# A nanobody against Yersinia acyl carrier protein

The target was acyl carrier protein from Yersinia.

Target sequence: MSVTDRSDNILYVDILQWLQKNLVMITNCPLSKINPDARLILDLHIDSLEILELVIEVEKKTAKPLADDVWLQWNTINDIVEYIMLTKVTE

Starting nanobody, numbered sequentially along the chain: QVQLQESGGGLVQAGGSLRLSCAASGTSFSIPYAGWYRQAPGKEREFVAAITSGGRAYYADSVKGRFTISRDNAKNTVYLQMNSLKPEDTAVYYCAVWVLYRDGRPLVRYWGQGTQVTVSS

The predicted pose of the binder on its target:
């Protein structure tokens, strides 16, 4: 599939900023720790209830239920951004 | 182990209201999050609303201001009040709950069997 780099960069940045804002609110982590390669559990110490709140925010953002096994595979912030980008591309 | 019973669907005129209920039964569990989803014919299932045990609510943009999610923690029951209904709200509505068992099993999401909502113009 051919994809324009400029459109993907704009979408990526928008989603990342949205996710960072929500993670600050959910976890109370400072924004400076919430970068694309930060690991949800190992770097941000997110617990199971915080993960659920994040899942619901992502479901609201995409308007789609998040498959049960998809979020269990998320390791980093970027994994979530890529998931959301994928849902926007296939629409 | 957890059983969900949905009710309250039906046929209603545009502009009307319906109240959906979803009662969770079973033993030794809690529900940190519960929600409503819907699926119209030929479309993918979509998020409608969710609520935490503490009462914080989330809404899809398409229903915000018209739908209200609430819960009764004592009864493990989740409600969706649907006002100002539109034909595009026609769908099968599914309750879903995230369940936390006291025996240490992982967090699990259960789905109801769905209830039909039909909004005529």
């Amino acid at each position: 599939m051919s994809v324009t780099d400029r459109s993907d960069n704009i979408l990526y940045v928008d989603i990342l900023q949205w996710l960072q804002k929500n993670l600050v609110m959910i976890t109370n982590c400072p924004l400076s720790k919430i970068n694309p390669d930060a690991r949800l559990i190992l770097d941000l110490h997110i617990d199971s209830l915080e993960i659920l709140e994040l899942v619901i925010e992502v479901e609201k953002k995409t308007a789609k239920p998040l498959a049960d096994d998809v979020w269990l595979q998320w390791n980093t912030i970027n994994d979530i951004v890529e998931y959301i980008m994928l849902t926007k591309v296939t629409e | 182990q957890v059983q969900l019973q949905e009710s309250g669907g039906g046929l209603v005129q545009a502009g009307g209201s319906l109240r959906l209920s979803c009662a969770a039964s079973g033993t030794s569990f809690s529900i940190p999050y519960a929600g409503w989803y819907r699926q119209a014919p030929g479309k993918e299932r979509e998020f409608v609303a969710a609520i935490t045990s503490g009462g914080r609510a989330y809404y899809a943009d398409s229903v915000k201001g018209r739908f209200t999610i609430s819960r009764d923690n004592a009864k493990n029951t989740v409600y969706l009040q649907m006002n100002s209904l539109k034909p595009e709200d026609t769908a099968v509505y599914y309750c879903a709950v995230w369940v936390l068992y006291r025996d240490g099993r992982p967090l699990v999401r259960y789905w109801g069997q769905g209830t039909q909502v039909t909004v005529s113009s």

All structures and effects on binding described here are computed, and none has been tested in the laboratory.

## The helical face around target L52 and I56

The first round made the replacement Y33H in CDR1 and gave a predicted gain. The tyrosine had rested against target L52, E53 and I56. Histidine stayed against L52 and I56 and formed a hydrogen bond to the backbone of target L49, while binder T52 came into contact with E53. The smaller ring may have fitted this surface more easily. The variant became the working design.

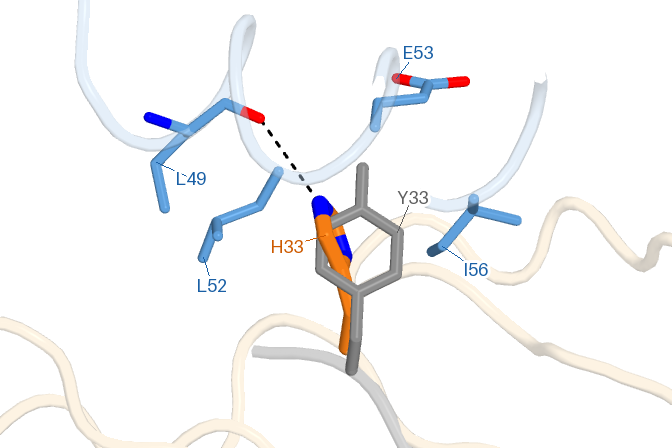
Y33H is shown with the old side chain in gray, the new one in orange, and target L49, L52, E53 and I56 in blue. Throughout, dashed lines are the polar contacts of just the one model drawn; the text goes by what most predictions agree on, which may be fewer bonds.

W98F, in CDR3, made little difference to the calculation. Phenylalanine touched target L52 and W71 just as tryptophan had, suggesting that a single aromatic ring could cover this hydrophobic patch. The working design kept W98.

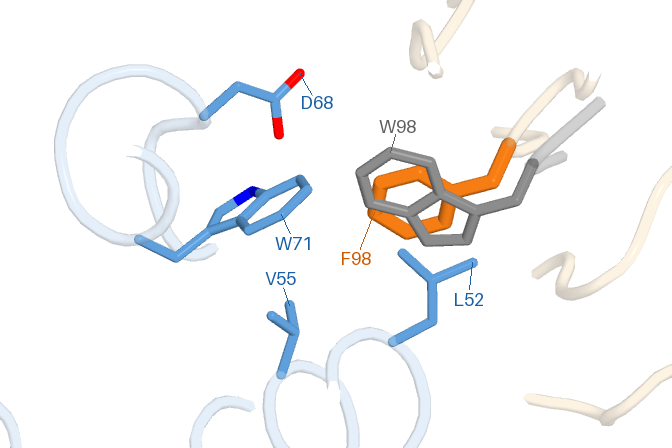
W98F is shown beside target L52, V55, D68 and W71.

Y58L, in CDR2, was strongly disfavored. The tyrosine had hydrogen-bonded to target E53 and E57 while lying against I56 and K60. With leucine, the complex could not be modeled reliably. Leucine is hydrophobic but has neither the flat ring nor the hydroxyl, and either may have mattered here.

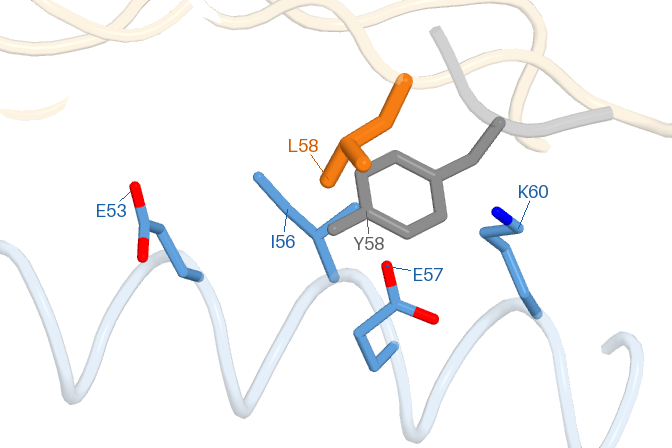
Y58L is shown beside target E53, I56, E57 and K60.

Returning to CDR3, W98D produced a large predicted loss and no dependable binding arrangement. Aspartate removed the ring that had covered target L52 and W71, and probably placed a negative charge where it was poorly accommodated.

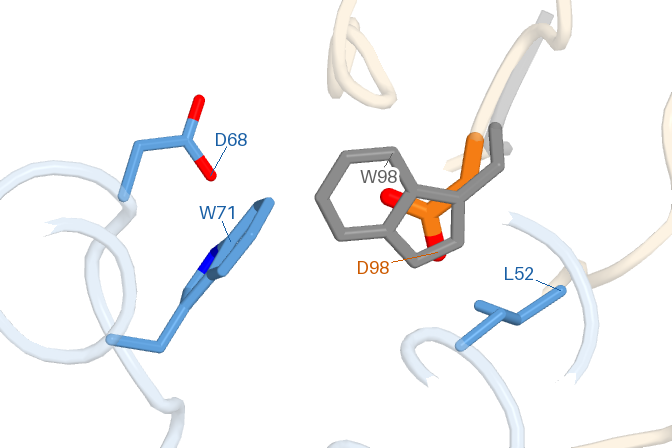
W98D is shown beside target L52, D68 and W71.

## The acidic flanks and neighboring hydrophobic contacts

The next round combined R56I and Y58D in CDR2 with L107I in CDR3, and the calculation strongly disfavored it. In the working design, R56 only grazed target M25, E53 and E57, and L107 touched target L52. The variant's placement was uncertain. Exchanging the hydrogen-bonding Y58 for an acid beside two target glutamates was a plausible cause, although the three effects could not be separated.

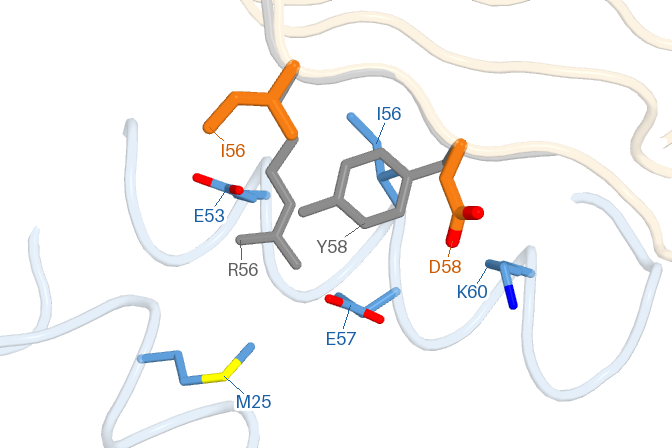
Y58D and R56I are shown near target M25, E53, I56, E57 and K60, with the variant superimposed on the earlier design's pose.

H33Y in CDR1, T52D in CDR2 and L107N in CDR3 together gave a large predicted loss, again without a reliable complex. Tyrosine at 33 had been accommodated in the starting design, so suspicion fell mainly on the other two. T52D put an acid where threonine had touched target E53, and L107N offered a polar amide to the hydrophobic target L52.

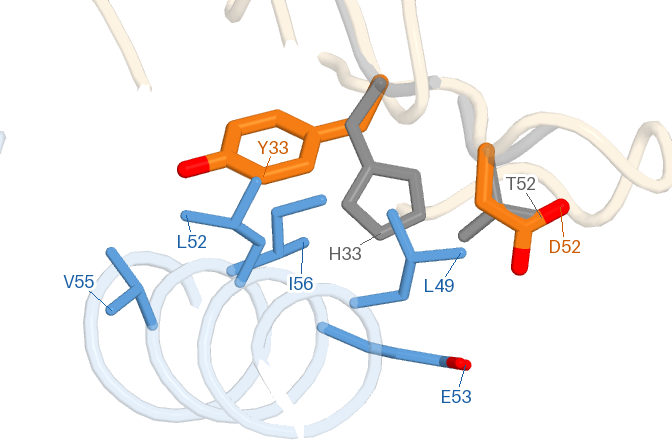
H33Y and T52D are shown near target L49, L52, E53, V55 and I56, with the variant overlaid on the earlier design's pose.

Combining Y59W in CDR2 with W98Y and R109G in CDR3 was heavily disfavored and left the binding arrangement unresolved. Binder Y59 had only brushed target K60, and position 98 remained aromatic. R109, however, had formed salt bridges with target E59 and D68 and a hydrogen bond to the backbone of L66. Glycine could replace none of these, making it a likely but unproven contributor.

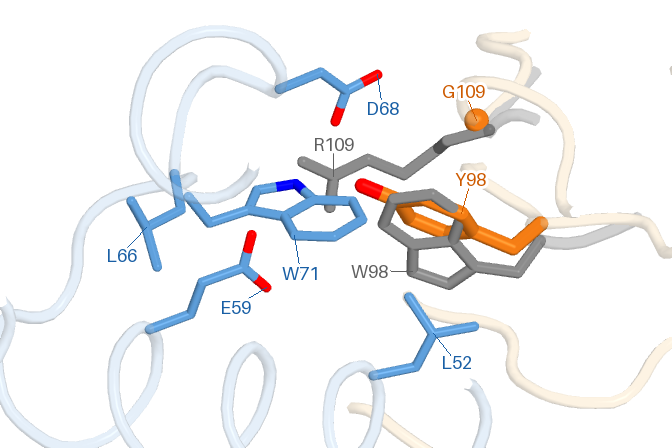
W98Y and R109G are shown near target L52, E59, L66, D68 and W71, with the variant placed in the earlier design's pose.

R56Y alone caused a large predicted loss, and no trustworthy complex emerged. The arginine's slight contacts with target M25, E53 and E57 did not explain so large an effect. It had formed salt bridges with both glutamates in the starting design, however, so its positive charge may still have helped near this acidic patch.

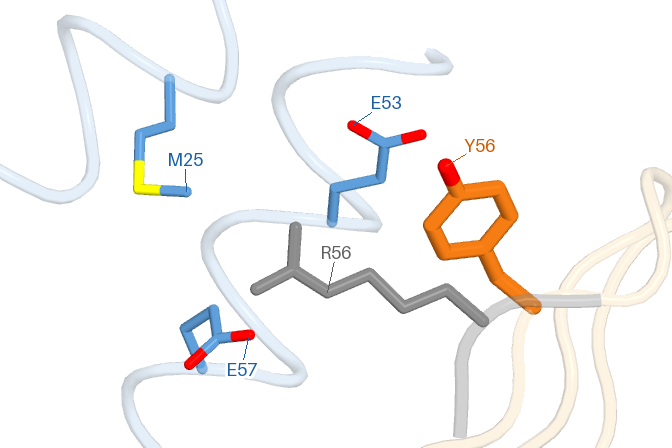
R56Y is shown beside target M25, E53 and E57.

P32Y and H33W in CDR1, together with Y58H in CDR2, were strongly disfavored. P32 had touched target L49, and H33 had bonded to that residue's backbone. Two bulkier side chains may have crowded this region, while histidine at 58 may have been too short to reach target E53 and E57. The variant could not be positioned well enough to distinguish these possibilities.

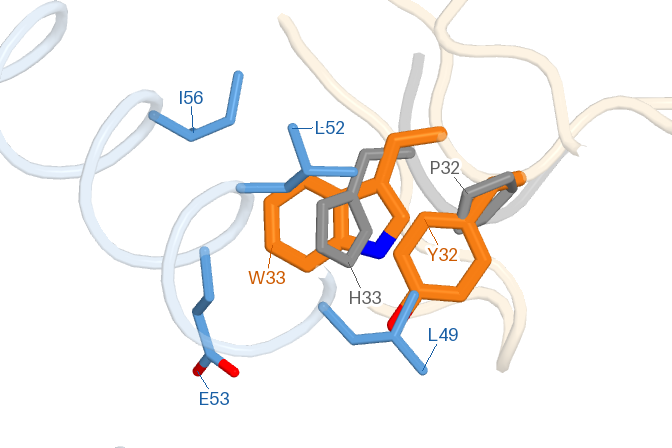
H33W and P32Y are shown beside target L49, L52, E53 and I56.

A large predicted loss also followed A50R in CDR2. The alanine's methyl group had sat against target I56. The arginine variant gave no reliable structure, and its long, charged side chain probably did not fit the space.

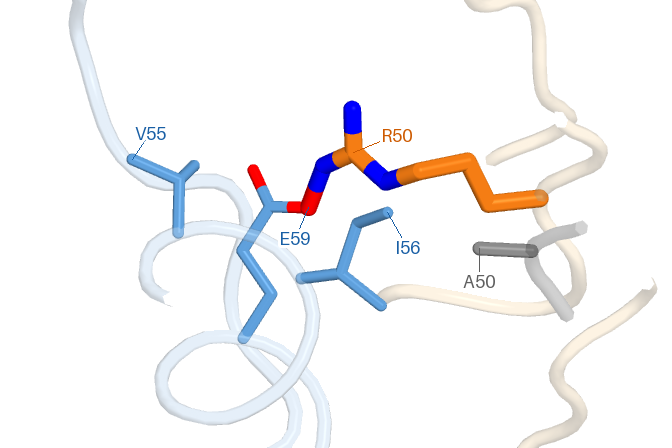
A50R is shown beside target V55, I56 and E59.

The calculation strongly disfavored the combination of H33I, Y58H and R109M and could not settle on a complex. Each replacement altered a polar contact, with the target L49 backbone in CDR1, E53 and E57 in CDR2, and E59, D68 and the L66 backbone in CDR3. Methionine retained much of arginine's length but none of its charge. No single replacement could be blamed.

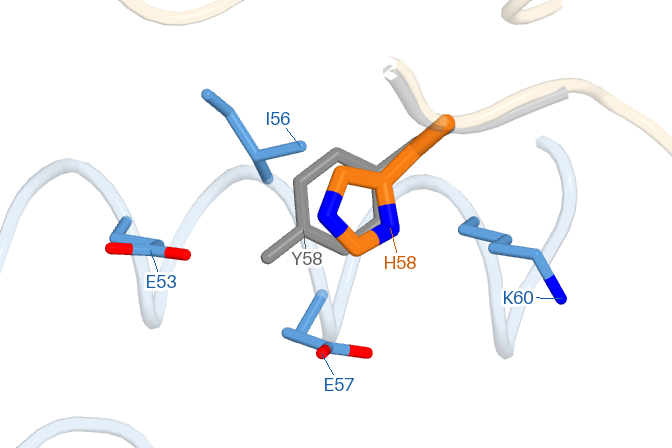
Y58H is shown near target E53, I56, E57 and K60, with the variant superimposed on the earlier design's pose.

## The surface from target L49 to W71

L107P, in CDR3, was favored by the calculation. Leucine had touched target L52, whereas proline touched both L52 and W71, and binder L100 gained contact with target L49. Proline's ring sits well against aromatic side chains, and its restricted backbone may also have held the loop in a suitable shape. The working design now carried H33 and P107.

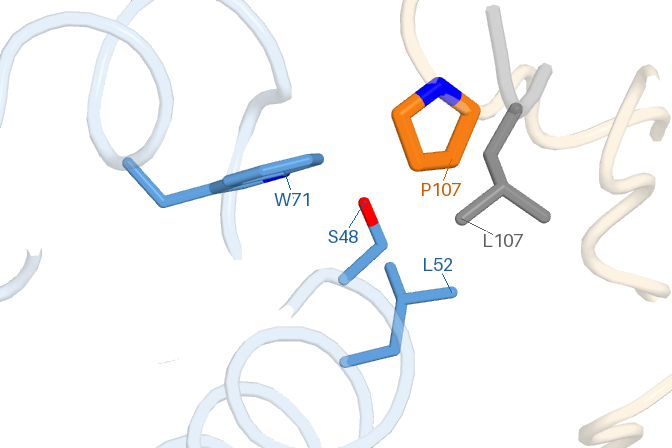
L107P is shown beside target S48, L52 and W71.

A50Y, in CDR2, brought a large predicted loss. Tyrosine retained the contact with target I56 and even added a hydrogen bond to E59. Elsewhere, however, binder P32 lost contact with target L49, framework F47 with target E59, and binder T52 with target E53. The bulky ring appeared to wedge the surfaces apart, in keeping with the arginine result. A new hydrogen bond did not compensate for the disturbed fit.

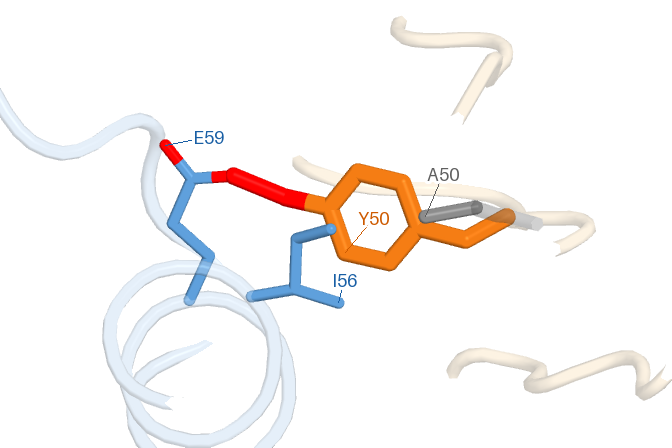
A50Y is shown beside target I56 and E59.

Y59D in CDR2, with L100Y and R109K in CDR3, was strongly disfavored. Where tyrosine had only skimmed target K60, binder D59 formed a salt bridge and a backbone hydrogen bond, and binder D61 also paired with K60. Y100 kept the leucine's contacts with target L49 and L52, and K109 kept the arginine's links to target E59 and L66. Binder W98 lost contact with target W71, which may have mattered, but the contacts did not fully explain the result.

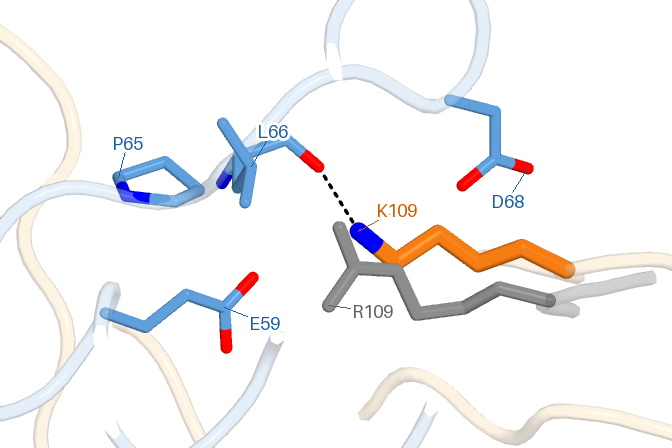
R109K is shown beside target E59, P65, L66 and D68.

W98E gave a large predicted loss, with no credible placement of the nanobody. In the working design, this CDR3 tryptophan lay against target L52, V55, D68 and W71. Like aspartate before it, glutamate offered little hydrophobic surface and may have been repelled by D68.

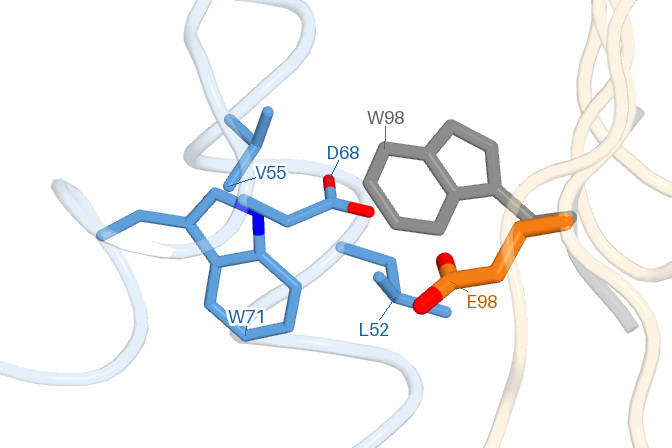
W98E is shown near target L52, V55, D68 and W71, with the variant overlaid on the earlier design's pose.

H33F in CDR1, T52S in CDR2 and W98F in CDR3 together yielded a predicted gain. F33 gave up the hydrogen bond to target L49 but still covered L52, E53 and I56, so that bond was evidently dispensable. Binder S52 made no consistent contact, whereas threonine had touched target E53. F98 kept target L52, V55 and W71 and exchanged D68 for I56. Binder Y58 lost its hydrogen bond to target E57 and its contact with K60. A better hydrophobic fit may have outweighed these losses, although no replacement could be credited alone. All three entered the working design.

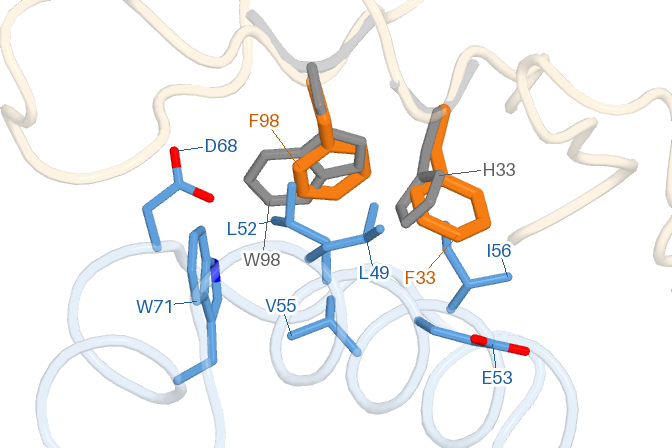
W98F and H33F are shown beside target L49, L52, E53, V55, I56, D68 and W71.

The reversal F98W left predicted binding essentially unchanged. Tryptophan touched target L52, V55 and W71 but not I56. Binder P32 and P106 gained contacts with target L52 and L72, respectively, while R109 lost its salt bridge to target D68. The two rings again seemed interchangeable, suggesting that the preceding gain owed more to binder positions 33 and 52. The working design kept F98.

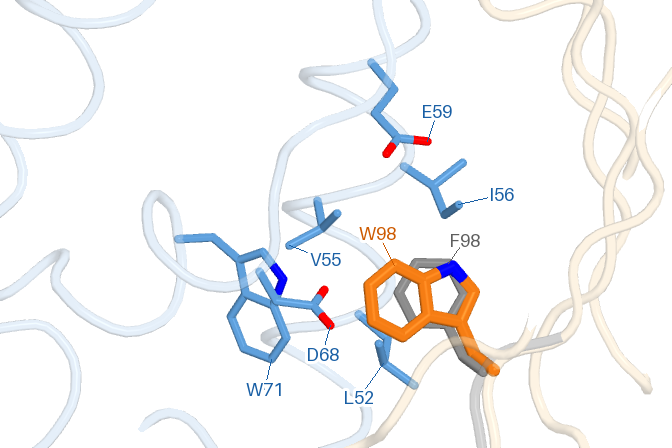
F98W is shown beside target L52, V55, I56, E59, D68 and W71.

## The interface as a whole

The best design differed from the start by Y33F, T52S, W98F and L107P. It showed a large predicted gain over the starting nanobody, and its interface was modeled with confidence.

Final sequence: QVQLQESGGGLVQAGGSLRLSCAASGTSFSIPFAGWYRQAPGKEREFVAAISSGGRAYYADSVKGRFTISRDNAKNTVYLQMNSLKPEDTAVYYCAVFVLYRDGRPPVRYWGQGTQVTVSS

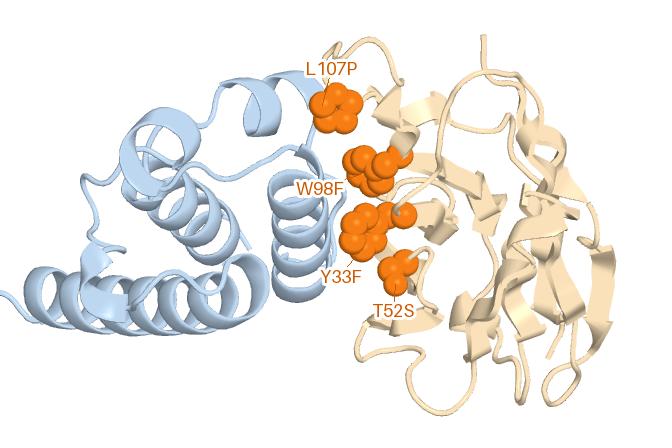
The whole final complex is shown with the target in pale blue, the binder in pale orange, and the side chains that differ from the start as orange spheres.

The predictions favored close hydrophobic coverage of target L49, L52, V55, I56 and W71. On the binder, this meant phenylalanine or tryptophan at 98, proline at 107 and a small residue such as alanine at 50, supported by P32 and L100. Position 33 did best with a compact ring, either histidine or, alongside S52, phenylalanine.

Around this center, the favored design met the target's acids with positive charges and hydrogen-bond donors. Binder R56 paired with target E53 and E57, and Y58 bonded to E53. R109 linked target E59, D68 and the L66 backbone, although it was never replaced alone. The untested framework residues Y37, E44, R45, F47 and W111 completed the interface along target E59, K60 and A63 to P65.

The calculations argued against acids at binder position 98, bulky residues at 50, and giving up R56 or Y58. Added hydrogen bonds and salt bridges brought no predicted benefit in variants that also lost close contacts elsewhere.